Researcher: The target is the ribosomal subunit interface protein from Candidatus Andersenbacteria.

Target sequence: MRFSLTLQHLTLSDFDRAQLDSKFQRLEKHVVPPFKLDVVLCHAMHHQNGPVVVCRLNLTQGGIVFHADREAATALSAVDAGIEALYQELQKIKQKQRRWRRGWKRIFRRE

Starting minibinder: QNFPFYPFANMKITREQYERLKEFFKKELKELEAEVAKAKGADAANAQATKAIAENMMQQFMEFVEKKLKSQ

The two are predicted to dock like this:
Amino acid sequence: MRFSLTLQHLTLSDFDRAQLDSKFQRLEKHVVPPFKLDVVLCHAMHHQNGPVVVCRLNLTQGGIVFHADREAATALSAVDAGIEALYQELQKIKQKQRRWRRGWKRIFRRE
Amino acid sequence: QNFPFYPFANMKITREQYERLKEFFKKELKELEAEVAKAKGADAANAQATKAIAENMMQQFMEFVEKKLKSQ
Repeated sequence: MRFSLTLQHLTLSDFDRAQLDSKFQRLEKHVVPPFKLDVVLCHAMHHQNGPVVVCRLNLTQGGIVFHADREAATALSAVDAGIEALYQELQKIKQKQRRWRRGWKRIFRRE
Repeated sequence: QNFPFYPFANMKITREQYERLKEFFKKELKELEAEVAKAKGADAANAQATKAIAENMMQQFMEFVEKKLKSQ
């Protein structure tokens, strides 16, 4: 999956970068072209929780932007949480569209 | 993306069906407004995006039905 990646206050190993590519390749199965994925990873300090990585995902699909914002102790875990959140939003919309189509069919189905 | 209207192209549409469609859309939009009102952060942006999809689809379909009522 093609994506832009912005790193703020952290670096990624080649191994971590390969893992990100694999995770986003799996997400690609659930998106419809044309799409654009923008990824921001930011290392932030918190006194209460210690250091965290914040993952922000913006998926543009069909002229609509879907957002996810999650944090975790590591970059890979933050990405996992972000992808799951984004996937849930995509599934919610698909389910609503199916419900709307069924409602329309019932209204116009006459003998 | 275009709503597939072709299953309805040759049907006669009653005033009752039109009013039921309006009521169905009104209920769905009210639910989406409630979701937007309680959502925060990225969830609020996503709820607004979902509402925008719904409004566009409903407007396109309502326009189709209104034209058909006038022409039949």

Modeller: All the structures and all the effects on binding discussed here are computed estimates, not measurements.

Researcher: The first round changes the binder's Glu28 to Met and Ala54 to Tyr. What do they touch beforehand?

Modeller: Glu28, in helix 2, forms a salt bridge with target Arg99 and a hydrogen bond to target Trp100, which Ala54 meets from helix 3. The pair is predicted to impair binding and is dropped. Both new side chains reach that tryptophan, but methionine cannot make glutamate's polar bonds, a likely cost.

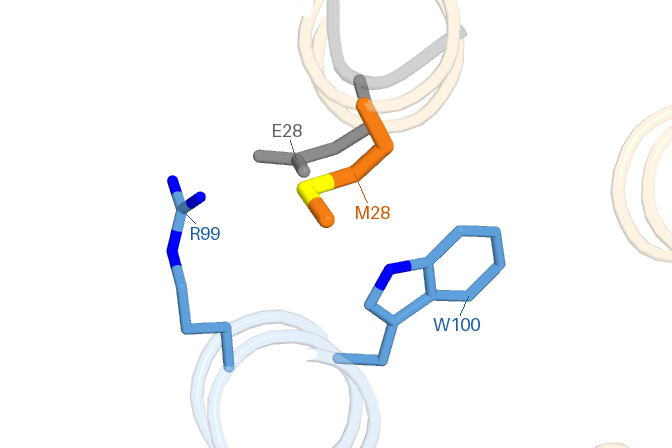
Glu28 to Met beside target Arg99 and Trp100, with the old side chain gray, the new one orange and target residues blue. Throughout, dashed lines are the polar contacts of just the one model drawn; some don't hold up in repeat predictions, and the text doesn't count them.

Researcher: What about Arg20 to Gln with Phe24 to Trp?

Modeller: Arg20 rests against target Ile107, and Phe24 lies along the target helix at Trp100, Gly103, Trp104 and Ile107. Predicted binding is essentially unchanged, so the parent sequence stays. Trp24 covers the same residues while Gln20 only grazes the target, suggesting that the larger ring finds little extra to hold.

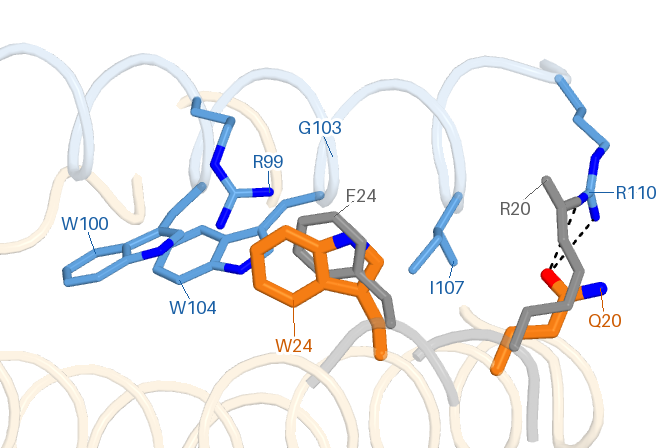
Phe24 to Trp and Arg20 to Gln, with target Trp100, Trp104 and Ile107.

Researcher: And Phe25 to Tyr, Glu35 to Asp and Ala45 to Pro?

Modeller: Phe25 touches target Trp104, Glu35 pairs with target Lys96, and Ala45 meets target His67. The predicted effect is neutral, and none is kept. Tyr25 adds a hydrogen bond to the tryptophan, Asp35 preserves the salt bridge, and Pro45 loses steady contact, so small effects may cancel.

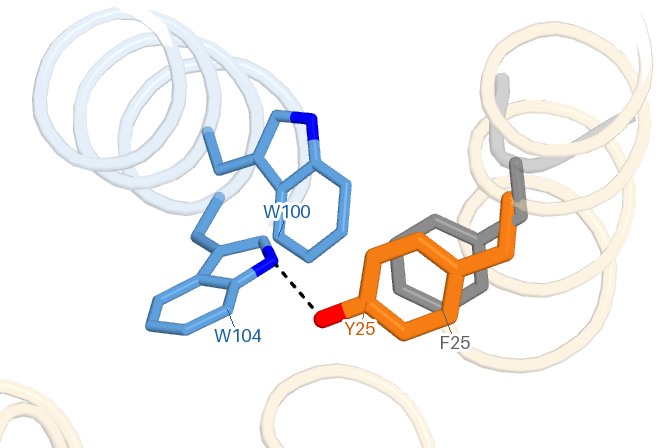
Phe25 to Tyr, with target Trp100 and Trp104.

Researcher: Next come Leu21 to Met and Leu32 to Tyr.

Modeller: Leu21 nestles among target Trp104, Ile107 and Phe108, while Leu32 leans on target Lys96. This is a predicted loss, and the parent stands. The complex cannot be modelled confidently, so there are no reliable new contacts to explain it.

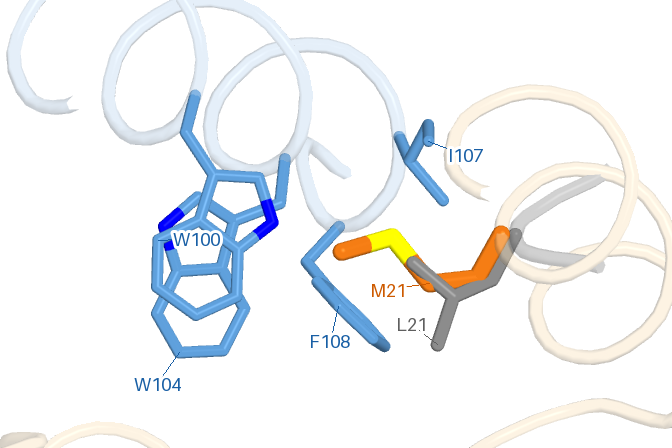
Leu21 to Met, with target Trp104, Ile107 and Phe108.

Researcher: How do Phe25 to Asn and Met57 to Ile fare?

Modeller: Both original residues contact target Trp104, and Met57 also reaches target Trp100. Together the mutations are predicted to improve binding, and they enter the parent sequence. Asn25 hydrogen bonds to Trp104, and Ile57 lies against target Gln97 and Trp104. The binder's Phe8 gains contact with target Trp104 and Lys105, and its Val65 with target Phe108. Smaller side chains may let the helices settle closer, though neither mutation can be credited alone.

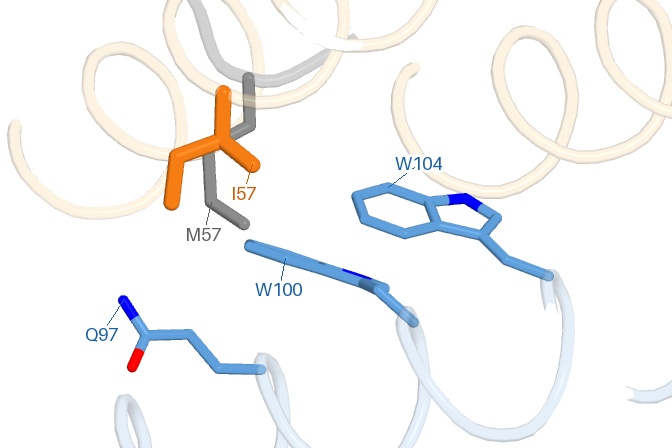
Met57 to Ile, with target Gln97, Trp100 and Trp104.

Researcher: What happens with Ala42 to Glu and Ile53 to Val?

Modeller: Both are in helix 3, where Ala42 just brushes target His67 and Ile53 touches target Ile64 and Ile93. The result is a large predicted gain, and both are carried forward. Glu42 stretches along the target strand at His67 and Ala68, hydrogen bonds to the backbone of Asp69 and forms a salt bridge with Arg70, plausibly anchoring this end of the helix. Val53 gives up Ile93, but the binder's Ala49 and Ala52 now meet target Phe66 and Ile64, respectively, as if helix and strand fit more snugly.

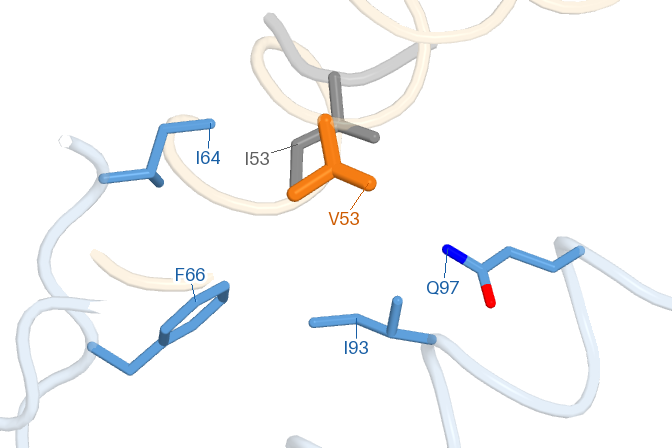
Ile53 to Val, with target Ile64, Phe66 and Ile93.

Researcher: Then Pro4 to Met, Glu16 to Arg and Thr50 to Leu?

Modeller: Pro4, in helix 1, skims target Arg101, Glu16 has no stable partner, and Thr50 sits against target Ile93 and Lys96. The set is predicted to improve binding and becomes the new parent. Met4 reaches target Gln97 and Trp104, while Arg16 still makes no lasting contact. Leu50 keeps threonine's partners, and its nonpolar side chain may better suit the isoleucine and the lysine's hydrocarbon stem. The binder's Val53 also picks up target Phe66.

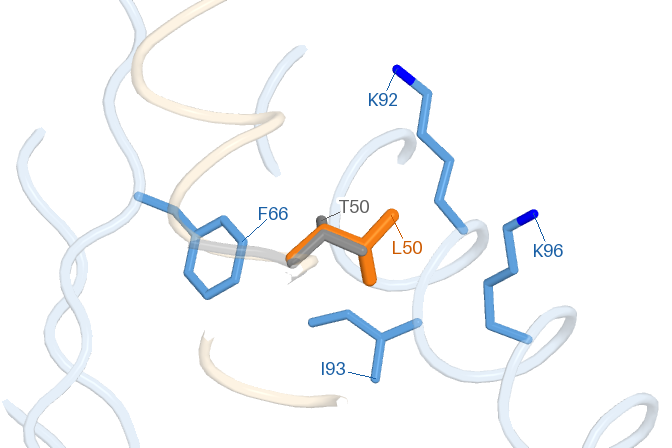
Thr50 to Leu, with target Ile93 and Lys96.

Researcher: Suppose we change Glu42 to Arg and Val53 to Thr.

Modeller: Glu42 holds the target strand from His67 to Arg70, and Val53 covers target Ile64 and Phe66. A large loss is predicted, so both are discarded. Arg42 forms a salt bridge with target Asp69, but the backbone hydrogen bond and the pairing with Arg70 disappear. Thr53 makes only faint contact, perhaps because its hydroxyl suits a hydrophobic patch poorly.

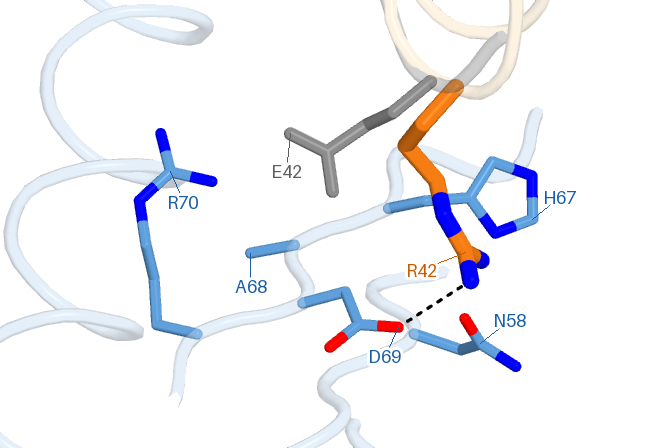
Glu42 to Arg, with target His67, Asp69 and Arg70.

Researcher: What about Asn25 to Gln and Val53 to Ile?

Modeller: Asn25 hydrogen bonds to target Trp104, and Val53 sits on the target's Ile64 and Phe66. Lengthening both is predicted to impair binding, and the parent is retained. Gln25 keeps the bond and Ile53 adds target Ile93, yet the binder's Leu21 loses Trp104 and its Ala52 loses Ile64. The extra bulk may hold neighbours away.

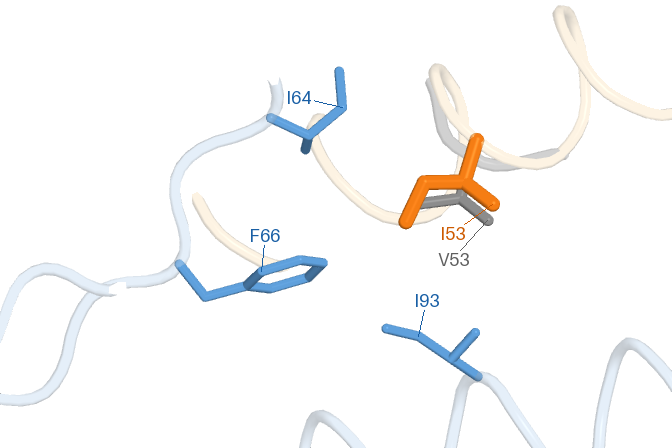
Val53 to Ile, with target Ile64, Phe66 and Ile93.

Researcher: Now take Phe8 to Asn, Glu42 to Ser and Val53 to Ile.

Modeller: Phe8, in helix 1, contacts target Trp104, Lys105 and Phe108, while Glu42 and Val53 lie along the target's strands. This brings a large predicted loss and is set aside. Asn8 has no steady partner, Ser42 scarcely reaches target His67, and Ile53 again adds target Ile93 as binder Ala52 loses its contact. Giving up an aromatic anchor and a charged one together probably explains much of it.

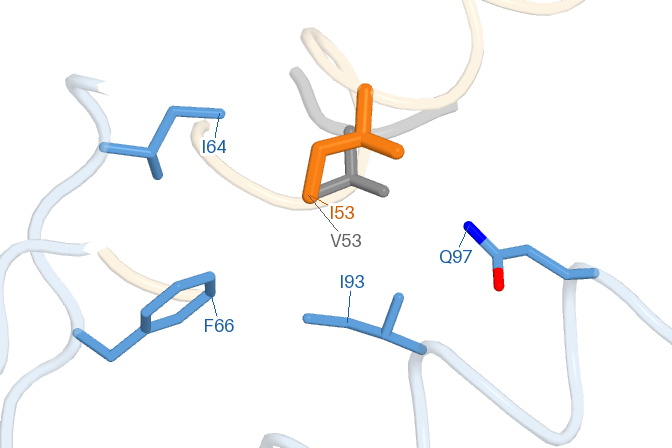
Val53 to Ile, with target Ile64, Phe66, Ile93 and Gln97.

Researcher: And Met11 to Phe, Glu42 to Trp and Asn46 to Met?

Modeller: Met11, in a loop, touches target Phe108. Glu42 pairs with target Arg70, and Asn46 hydrogen bonds to the backbone of target His67 while touching target Glu89. The trio is predicted to impair binding severely and is not kept. Phe11 retains its partner, and Trp42 hydrogen bonds to target Asp69. However, the salt bridge goes and Met46 cannot reproduce asparagine's bond, which likely loosens the hold on the strand.

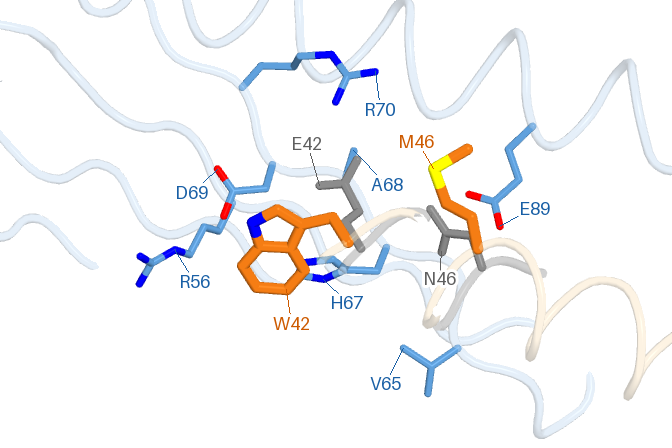
Glu42 to Trp and Asn46 to Met, with target His67, Asp69, Arg70 and Glu89.

Researcher: How about Phe8 to Asn with Glu28 to Trp?

Modeller: Phe8 lies against target Trp104, Lys105 and Phe108, and Glu28 bonds to target Arg99 and Trp100. The predicted loss is large, leaving the parent in place. Asn8 again loses touch, and Trp28 rests on target Lys96 and Trp100 without either polar bond. Added bulk apparently cannot repay what the two positions surrender.

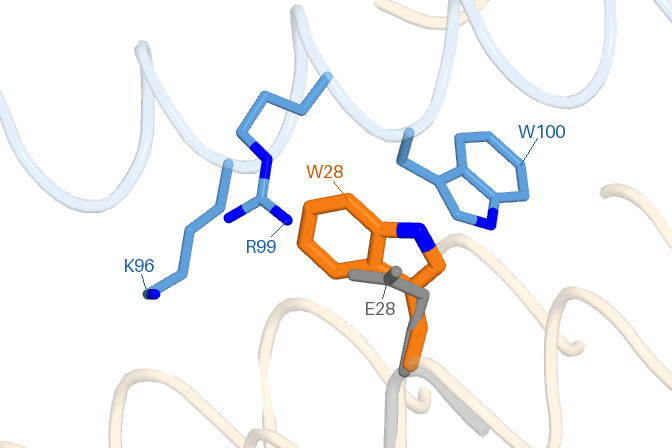
Glu28 to Trp, with target Lys96, Arg99 and Trp100.

Researcher: What do Asn25 to Met and Ala45 to Asn do?

Modeller: Asn25 has its hydrogen bond to target Trp104, and Ala45 only grazes target His67. They are predicted to impair binding, so neither stays. Asn45 finds no stable partner, and Met25 contacts the tryptophan without the bond. That may matter, although the bond alone seems insufficient, since Tyr25 and Gln25 made it in rounds with no predicted gain.

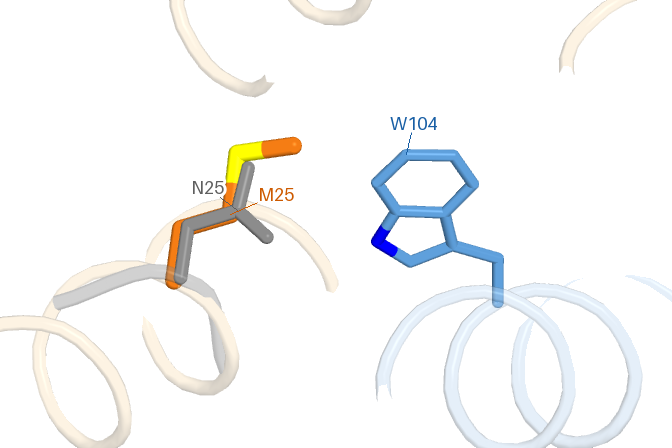
Asn25 to Met, with target Trp104.

Researcher: Next are Leu32 to Trp and Glu42 to Leu.

Modeller: Leu32 now lightly touches target Lys96 and Trp100, while Glu42 bonds to target Asp69 and Arg70. The pair gives a large predicted loss and is dropped. Trp32 spreads over target Ile93, Lys96 and Trp100, but binder Glu28 loses its hydrogen bond. Leu42 follows the strand from His67 to Asp69 without polar bonds, suggesting that glutamate's carboxylate matters more than simply filling the space.

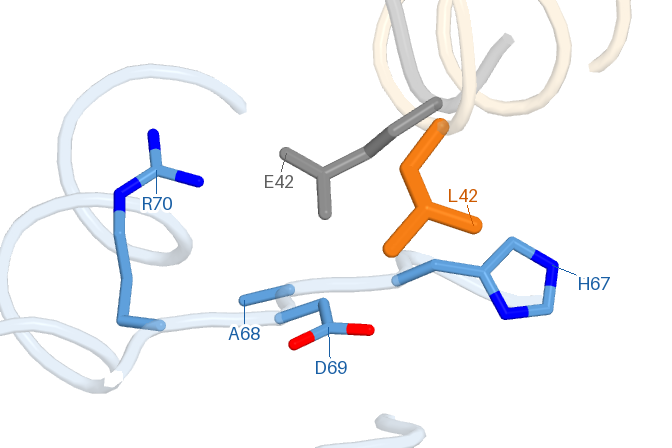
Glu42 to Leu, with target His67, Ala68, Asp69 and Arg70.

Researcher: What of Phe8 to Tyr and Ala49 to Val?

Modeller: Phe8 meets target Trp104, Lys105 and Phe108, and Ala49 faces target Phe66. Binding is predicted to suffer greatly, so the parent stands. Tyr8 keeps the aromatic contacts and hydrogen bonds to the backbone of Lys105, while Val49 adds target Ile64. Yet the binder's Asn46 loses its hydrogen bond, Ala52 its contact with Ile64, and Val53 its contact with Phe66. Valine may wedge helix 3 off the strand, though a cost from tyrosine cannot be excluded.

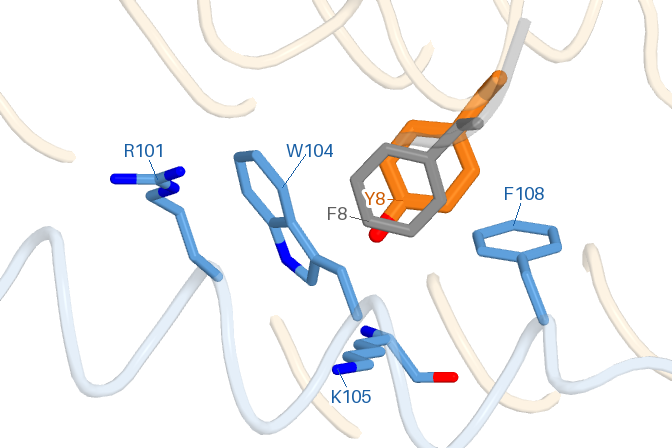
Phe8 to Tyr, with target Trp104, Lys105 and Phe108.

Researcher: And Asn25 to Leu with Glu28 to Gln?

Modeller: Asn25 bonds to target Trp104, and Glu28 to target Arg99 and Trp100. This is a predicted loss and is not adopted. Leu25 hardly meets its tryptophan, and Gln28 merely rests against Trp100. Glutamine has nearly glutamate's shape, so the missing charge is one likely cause.

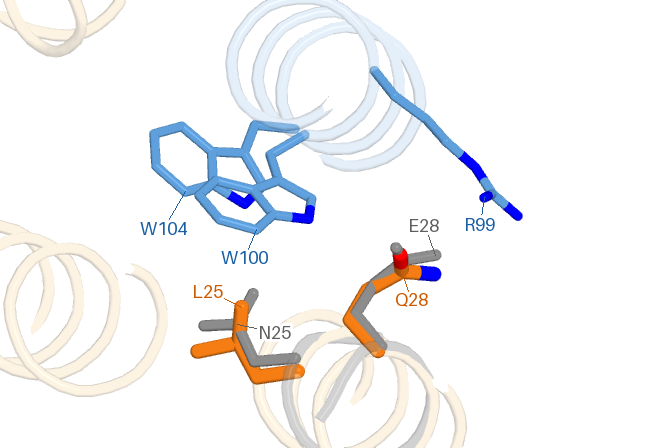
Glu28 to Gln and Asn25 to Leu, with target Arg99, Trp100 and Trp104.

Researcher: What about Val53 to Ile and Ile57 to Leu?

Modeller: Val53 contacts target Ile64 and Phe66, and Ile57 now touches target Gln97. The mutations are predicted to impair binding, and the parent is kept. Leu57 trades the glutamine for target Trp100 and Trp104. Ile53 adds target Ile93, but binder Ala52 again loses Ile64, which hints that valine allows the closer fit.

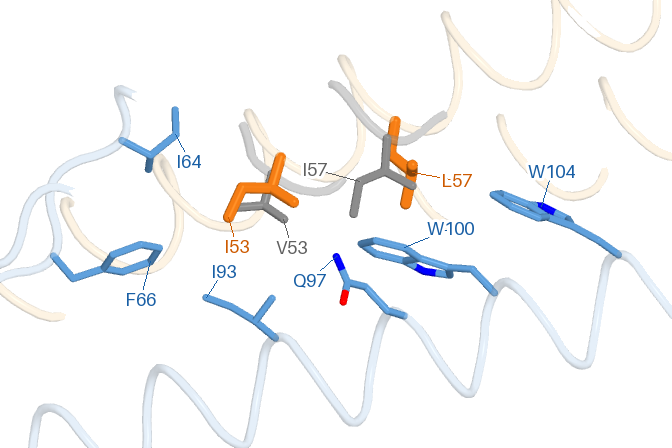
Val53 to Ile and Ile57 to Leu, with target Ile64, Phe66, Gln97, Trp100 and Trp104.

Researcher: Which design comes out best, and what does this target want?

Modeller: The best carries Pro4 to Met, Glu16 to Arg, Phe25 to Asn, Ala42 to Glu, Thr50 to Leu, Ile53 to Val and Met57 to Ile. It has a confidently modelled interface and a large predicted gain over the start.

Final sequence: QNFMFYPFANMKITRRQYERLKEFNKKELKELEAEVAKAKGEDAANAQALKAVAENIMQQFMEFVEKKLKSQ

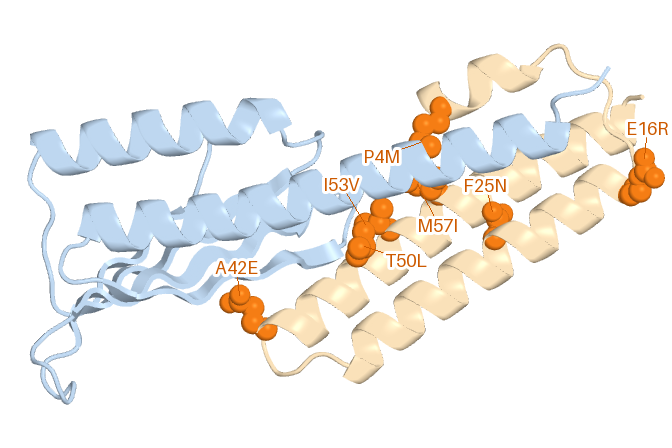
The final complex, with the target pale blue, the binder pale orange and side chains that differ from the start as orange spheres.

Modeller: The predictions favor hydrophobic cover for the target helix bearing Trp100, Trp104, Ile107 and Phe108, supplied by the binder's Met4, Phe8, Leu21, Phe24 and Phe61. Nearby, they favor a short hydrogen-bonding side chain at binder position 25, with Leu50 against target Ile93 and Ile57 against target Gln97.

They also favor two acidic anchors on the binder, Glu28 for target Arg99 and Trp100, and Glu42 for target Arg70 and the Asp69 backbone, supported by binder Asn46 bonding to the His67 backbone. Opposite target Ile64 and Phe66, small nonpolar residues do best: Ala49, Ala52 and Val53.

Mutations came in groups, so individual effects remain inferences. Still, the predictions argue against replacing either acidic anchor, removing the ring at position 8, or crowding the face of helix 3 that meets the target's strands, even when a larger residue makes new contacts.